A nanobody against a Pelagibius AhpD family protein, change by change

The target was an alkylhydroperoxidase AhpD family core domain-containing protein from Pelagibius, possibly just one domain of it. The binder was a nanobody (VHH). Nothing here was measured in an experiment: all structures and effects on binding were computational predictions.

Target sequence: MAWIERGLLNRLYRQNPEQFGWLRDAAAASPGVFWKLTLFAPLAGHRRAAPRALINMARIGALRAQDCGACLQIAVDYAVKEGTVRDHVRAALQAPDALPPQERMVLYYAQAVAGNRPEFVERVETVRRELGEAVLAELAFAVATTSLFPLAKRGLGVAAACDLERIAV

Starting nanobody: QVQLVESGGGLVQAGGSLRLSCAASGSTISTYIMGWYRQAPGKQRDFLAVIFTDGGTLYADSVKGRFTISRDNAKNTAYLQMNSLKVEDTAVYYCAAIDLRTGDPKYWGQGTQVTVSS

Here is the predicted structure of the unmutated complex.
């Protein structure tokens, strides 16, 4: 158990020291918490009804609201890897009004939900009306699961503020 | 504080062209994303175009190919070149300076009227 945890952490740490240093500390303090955080990653990838572009906009919107630069960089890299147009990712970060209508709607929805902003009620209803219940459920799941890591980092006292200017696209 | 002042609006025939200017004072625009919006009476403010600090641009589908956003950091001014104007383009046009760190519009101009007649 400990040597497998150490081996996985060393691989992750080498790839992204700033992002995964806190996981090494968490694993040392509580290996059970580390494994449960790691095992949720495949579950967070659920997508059946929603287009990939909309799921990735929801993740980016949620992470913008959570003020976690390292988490946001990972989501941006993943969105590009999954085929989201780079100009749309750039807009999602720095000029959301420039997004196509459905992507813009989902980004603002996710930001409002993750940030518990007063307008989230209206934005939820707009997404439900325009995209349907199945897509809404998957978007809500994406927002919730993507928020897991920035919340865990804040709870451990290791969160760092996000500077959108520093996010590479 | 940054103040933005739009100019170059007016009356123009359909099919014509106008160039809008957005002069900034109080601070350089070199650290802002500059954007153009418009608002017709009784309607919501519509996004038109942005230009990033590195010169990259994005356009709303309704104006792509007809409008061109540009910036001149030395003159502290952003521009919107509007070609092939339609009656539907009649609106008050606003420029905005968008904060690089937050991605939110921080400063707005007071607007300039553009009227397109058939």

Residues are numbered sequentially along each chain, not by an antibody scheme. The starting design sat mainly on a largely helical stretch of the target, from Asp87 to Ala98. In the binder's CDR2 loop, Leu58 rested against target Asp87, Ala91 and Ala98, Val50 against Ala95, and Phe52 against Arg90 and Ala95, while Asp54 formed a salt bridge with Arg90. Ile33 of CDR1 met target Gln94. From the framework, Tyr37 hydrogen-bonded to target Asp97, and Phe47 covered Asp97 and Ala98. CDR3 reached other parts of the chain, with Leu100 lying against target Glu165 and the backbone of Thr102 hydrogen-bonding to target Arg64. This design was the first running best.

Mutant 1. L58Y with T102S was predicted to be very harmful. No reliable bound structure emerged, so there were no new contacts to inspect. Binder Leu58 had fitted against target Asp87 and two alanines, where a long, rigid tyrosine may have lacked room. Serine could in principle have kept the backbone hydrogen bond of Thr102, but the two changes were not tested apart.

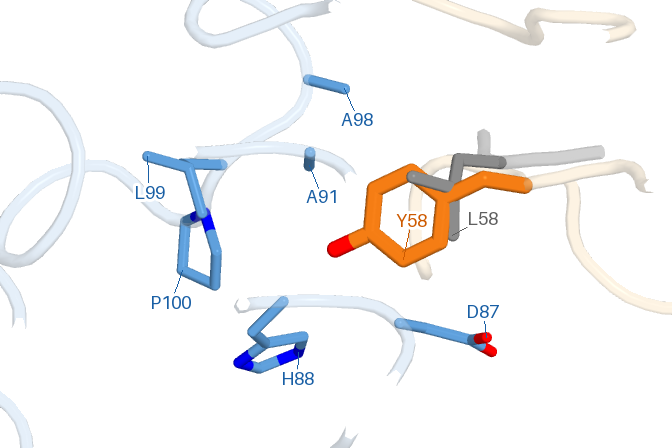
L58Y beside target Asp87, Ala91 and Ala98, with the old side chain in gray, the new one in orange and target residues in blue. Throughout, dashed lines are the polar contacts of just the one model drawn; the text follows the consensus of the predictions, so the two can differ.

Mutant 2. I98V and G103A, both in CDR3, made the nanobody much less likely to bind, by the model. Valine only grazed target Gln94, as isoleucine had. Binder Gly103 had lain loosely near target Arg64, Leu93 to Pro96, and Leu164, whereas alanine settled against Gln94. These small differences did not explain so large a loss, though replacing a flexible glycine may have altered the loop.

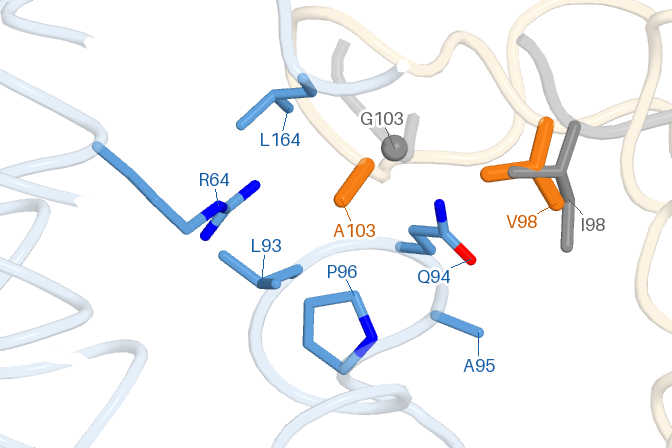
G103A and I98V near target Arg64, Gln94 and Pro96.

Mutant 3. The combination of L58F, R101H and G103I was predicted to do great harm, and the model could no longer place the binder with confidence. Phenylalanine put a ring where leucine had met the target's alanines. Binder Arg101 and Gly103 had made only glancing contacts, but isoleucine is far bulkier and stiffer than glycine, so either loop could have been disturbed.

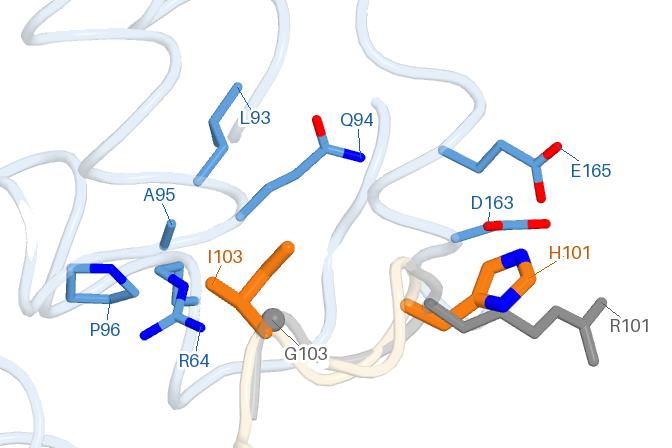
G103I and R101H laid onto the earlier design's pose, near target Arg64, Gln94, Asp163 and Glu165.

Mutant 4. With L58P and T102L, binding became far less likely in the model, and the pose was uncertain. Proline restricts the backbone and removes its amide hydrogen, so it may have distorted the segment facing target Ala91 and Ala98. Leucine meanwhile added bulk where the binder's backbone had bonded to target Arg64.

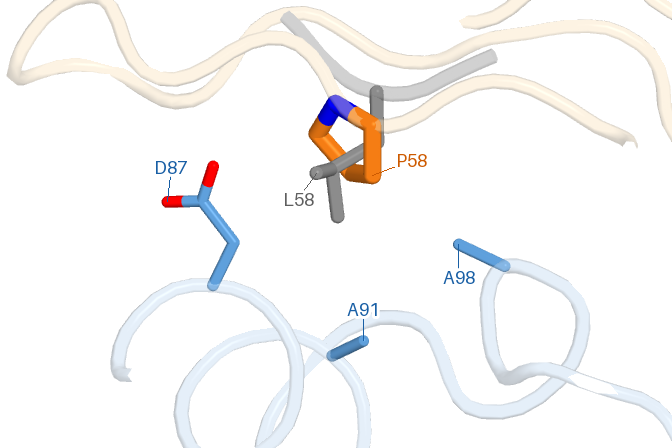
L58P opposite target Asp87, Ala91 and Ala98.

Mutant 5. I33W, L58F and R101G together were predicted to be strongly harmful. Two aliphatic side chains, one on target Gln94 and one on the alanine patch, became larger aromatics, and no dependable complex resulted. Crowding was a plausible cause, although glycine could also have loosened CDR3.

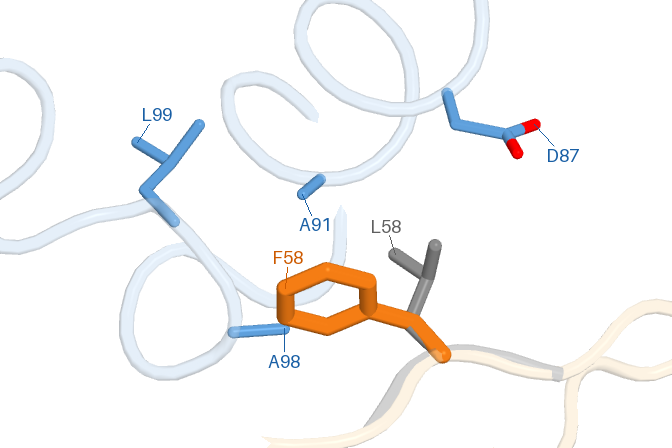
L58F superimposed on the earlier design's pose, beside target Asp87, Ala91, Ala98 and Leu99.

Mutant 6. I33L, L58F and R101L varied the same positions and left the binder much less likely to bind, by the model. Its placement was again unresolved, even with a milder replacement facing target Gln94. All three mutants carrying L58F had now fared badly, which cast suspicion on the ring without isolating it.

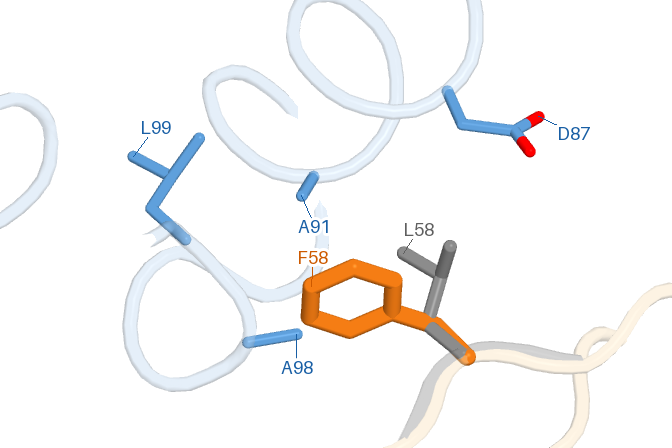
L58F on the earlier design's pose, facing target Asp87, Ala91 and Ala98.

Mutant 7. For V50A, L58Y and R101Y, the prediction was severe harm, with no trustworthy pose. Shrinking binder Val50 would be expected to weaken its contact with target Ala95. One tyrosine enlarged position 58, and the other removed a positive charge that had lain near target Asp163 and Glu165. Any of these could have contributed.

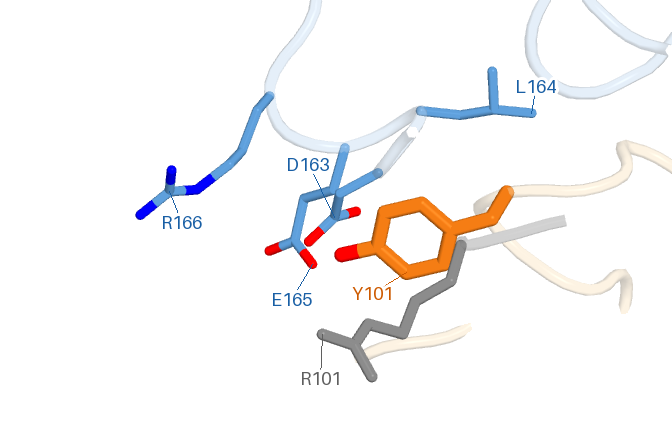
R101Y laid onto the earlier design's pose, near target Asp163, Leu164, Glu165 and Arg166.

Mutant 8. I33R, L100V and R101M made binding much less likely, by the model, which found no convincing arrangement of the two proteins. A long, charged arginine replaced the compact isoleucine on target Gln94, and valine shortened the side chain that had reached target Glu165. Burying a charge without a partner is costly, and that may have been part of the trouble.

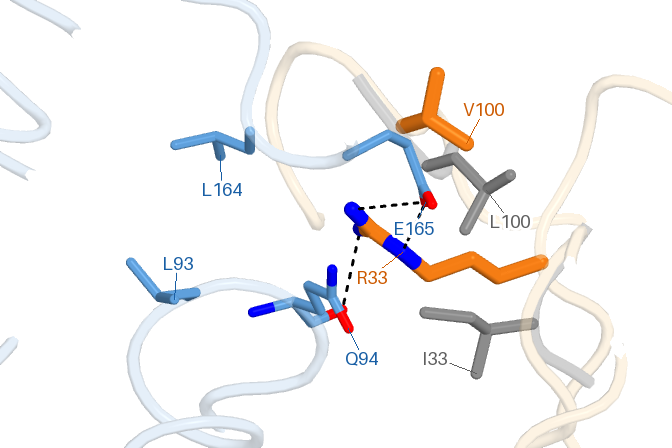
I33R and L100V with target Leu93, Gln94, Leu164 and Glu165.

Mutant 9. Pairing F52S with L100D was predicted to be highly harmful. The new contacts could not be assigned, but the old ones suggested two reasons. Serine gave up the broad ring that had covered target Arg90 and Ala95, and aspartate brought a negative charge toward the similarly charged target Glu165.

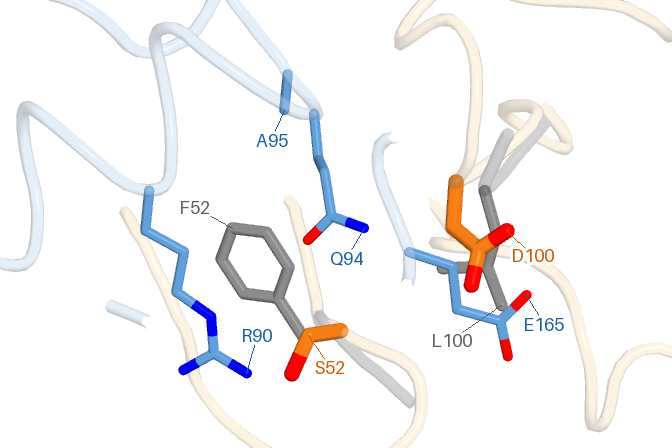
F52S and L100D overlaid on the earlier design's pose, with target Arg90, Ala95 and Glu165.

Mutant 10. A binder carrying I33F, L58I and G103L was far less likely to bind, by the model, and had no well-defined position on the target. Isoleucine preserved the size and hydrophobicity of Leu58. The other two changes both added bulk near target Gln94, which made them the more natural suspects.

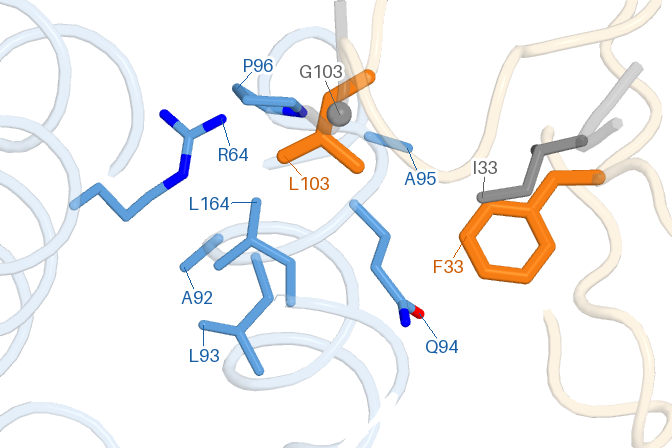
G103L and I33F around target Arg64, Leu93, Gln94 and Pro96.

Mutant 11. D54W with D104N was predicted to be harmful, though less so than the preceding mutants. Binder Asp54 had formed a salt bridge with target Arg90, which tryptophan merely brushed. Binder Asp104 had no consistent partner, and asparagine made only faint contact with target Arg64. Losing the charge pair was the simplest reading.

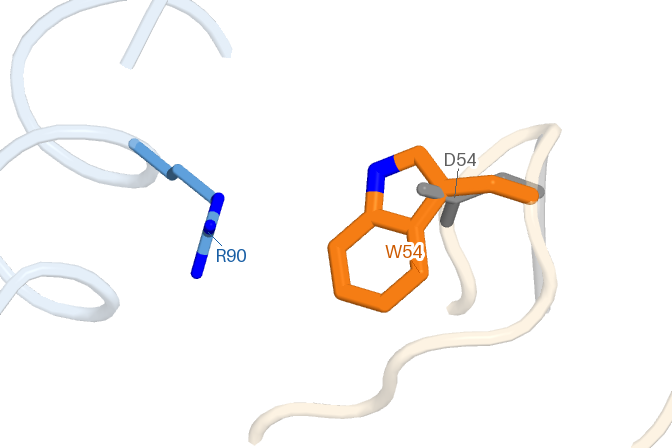
D54W next to target Arg90.

Mutant 12. G56Y with L100R was predicted to be helpful. Binder Gly56 had hardly reached target Arg90, whereas tyrosine lay against it and hydrogen-bonded to target Asp87. Arg100 kept the contact that leucine had made with target Glu165, adding a salt bridge to it and a backbone hydrogen bond to target Gln94. Binder Phe52 also gained contact with Gln94. Each new side chain offered both a packing surface and a polar group suited to a nearby acid, so both may have contributed. This mutant became the running best, and both changes were carried forward.

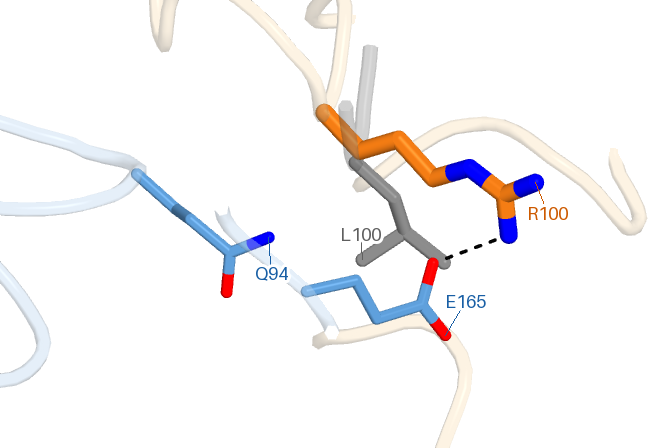
L100R with target Gln94 and Glu165.

Mutant 13. Adding V50A, L58Q and R101H to the new running best made binding much less likely, by the model. No reliable pose remained. Binder Val50 and Leu58 had together covered target Ala91, Ala95 and Ala98, so making one smaller and the other polar probably spoiled a hydrophobic match. Binder Arg101 had only skimmed target Leu164, and its share was unclear.

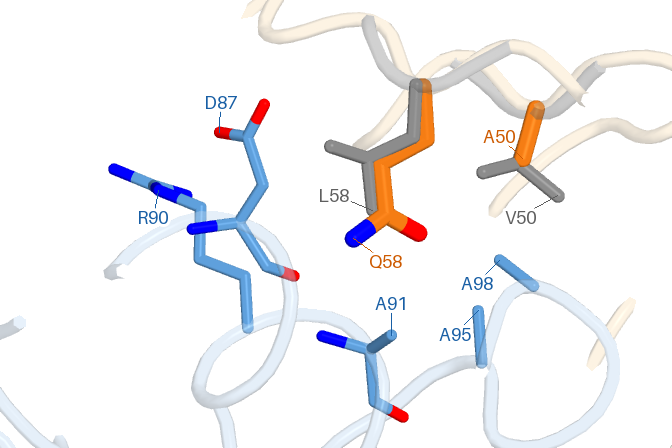
L58Q and V50A laid onto the earlier design's pose, facing target Asp87, Ala91, Ala95 and Ala98.

Mutant 14. V50L, F52L and Y56K, all in CDR2, were predicted to be very harmful and left the complex poorly defined. The binder lost both rings that had rested on target Arg90, along with the hydroxyl available to target Asp87. Lysine might have paired with that aspartate, but it also brought positive charge near Arg90. The larger side chain at position 50 may have crowded target Ala95.

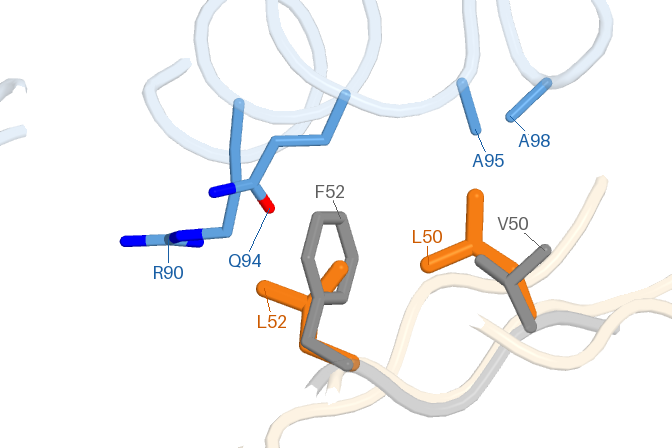
F52L and V50L near target Arg90, Gln94, Ala95 and Ala98.

Mutant 15. L58I, T102V and G103E made the nanobody more likely to bind, by the model. Ile58 kept leucine's contacts with target Asp87, Ala91 and Ala98, while Val102 lost the backbone hydrogen bond to target Arg64. Glu103 reached a new patch, lying against target Tyr108 and Gln111, hydrogen-bonding to Gln111 and forming a salt bridge with Arg117. Binder Tyr56 gained contact with target Arg86 and a hydrogen bond to the backbone of Asp87. In exchange, binder Arg100 lost its backbone bond to target Gln94, and binder Asp104 came close to the like charge of target Asp97. Glu103 seemed the likeliest source of the gain, since alanine, isoleucine and leucine could not have made its polar interactions, but it was never tested alone. All three changes were carried forward in the new running best.

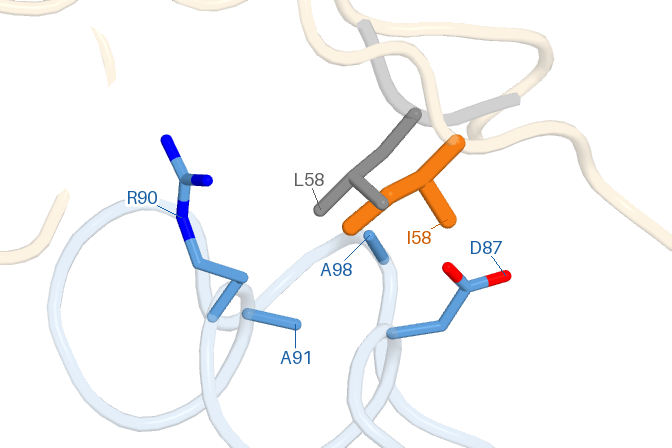
L58I beside target Asp87, Arg90, Ala91 and Ala98.

Mutant 16. F52Y and D104Y were predicted to be strongly harmful, and the binder could not be placed reliably. The first change added a hydroxyl to the ring on target Arg90, perhaps where there was no room or partner for it. The second removed the charge near target Asp97, but it put a bulky ring in place of an aspartate that was hydrogen-bonding to target Tyr108 in the running best.

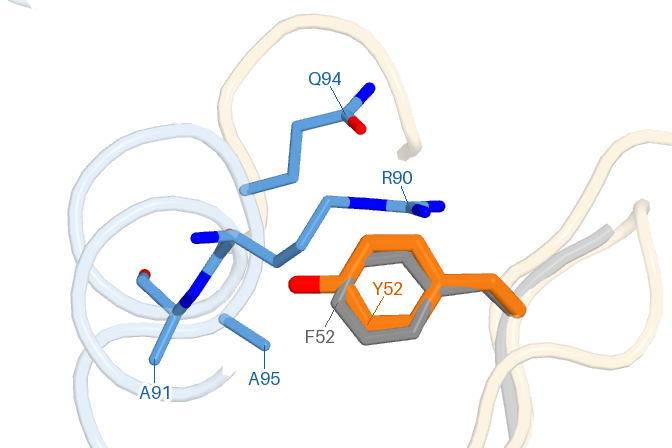
F52Y overlaid on the earlier design's pose, among target Arg90, Ala91, Gln94 and Ala95.

Mutant 17. With I58L and E103K, the binder was much less likely to bind, by the model. Leucine touched the same three target residues as isoleucine. Lysine lost the glutamate's contacts with target Tyr108, Gln111 and Arg117, and instead lay against target Arg64, making hydrogen bonds that involved the backbone of each residue. Binder Tyr56 lost its contact with target Arg86 and its bond to the Asp87 backbone, and binder Asp104 moved away from target Asp97. Because leucine had served in earlier running bests, the charge reversal near Arg117 was the more probable cause.

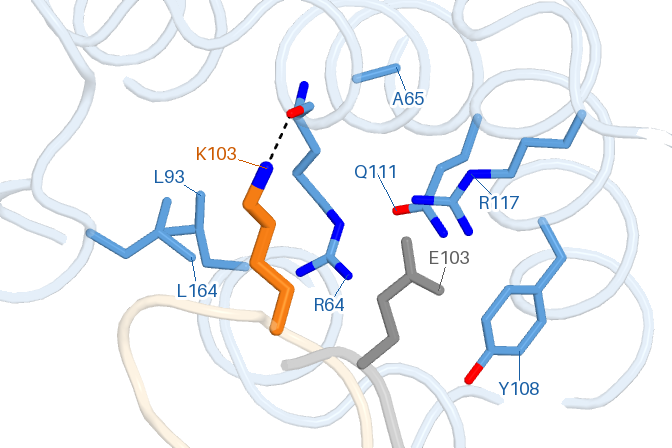
E103K with target Arg64, Tyr108, Gln111 and Arg117.

The best design overall was mutant 15, which differed from the start by G56Y, L58I, L100R, T102V and G103E. It was more likely to bind than the starting nanobody, by the model, and its interface was predicted with moderate confidence.

Final nanobody: QVQLVESGGGLVQAGGSLRLSCAASGSTISTYIMGWYRQAPGKQRDFLAVIFTDGYTIYADSVKGRFTISRDNAKNTAYLQMNSLKVEDTAVYYCAAIDRRVEDPKYWGQGTQVTVSS

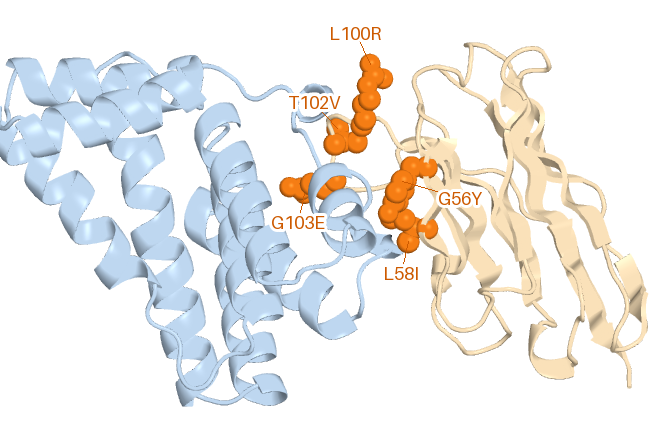
The whole final complex, with the target in pale blue, the binder in pale orange and the side chains that differ from the start as orange spheres.

For this target, the predictions favored a close-fitting hydrophobic center surrounded by matched charges. At the center, binder Val50 and either isoleucine or leucine at position 58 covered target Ala91, Ala95 and Ala98, with binder Ile33 on Gln94 and Phe52 on Arg90. Framework Tyr37 and Phe47 held target Asp97, though neither was varied. Around this center, the favored binder had an acid at 54 for target Arg90, a tyrosine at 56 for target Arg86, Asp87 and Arg90, an arginine at 100 for target Glu165, and a glutamate at 103 for target Gln111 and Arg117.

The predictions disfavored mutants with an aromatic residue, proline or glutamine at binder position 58, and those that replaced Ile33, Val50 or Phe52. They also went against removing the acid at 54, placing an acid at 100, or placing a hydrophobic or positive side chain at 103. Every mutant that altered Arg101 or Asp104 fared worse too, although the contacts gave less reason for it. Since all the changes came in groups, these preferences remained inferences, best supported where a specific predicted contact appeared or vanished along with the outcome.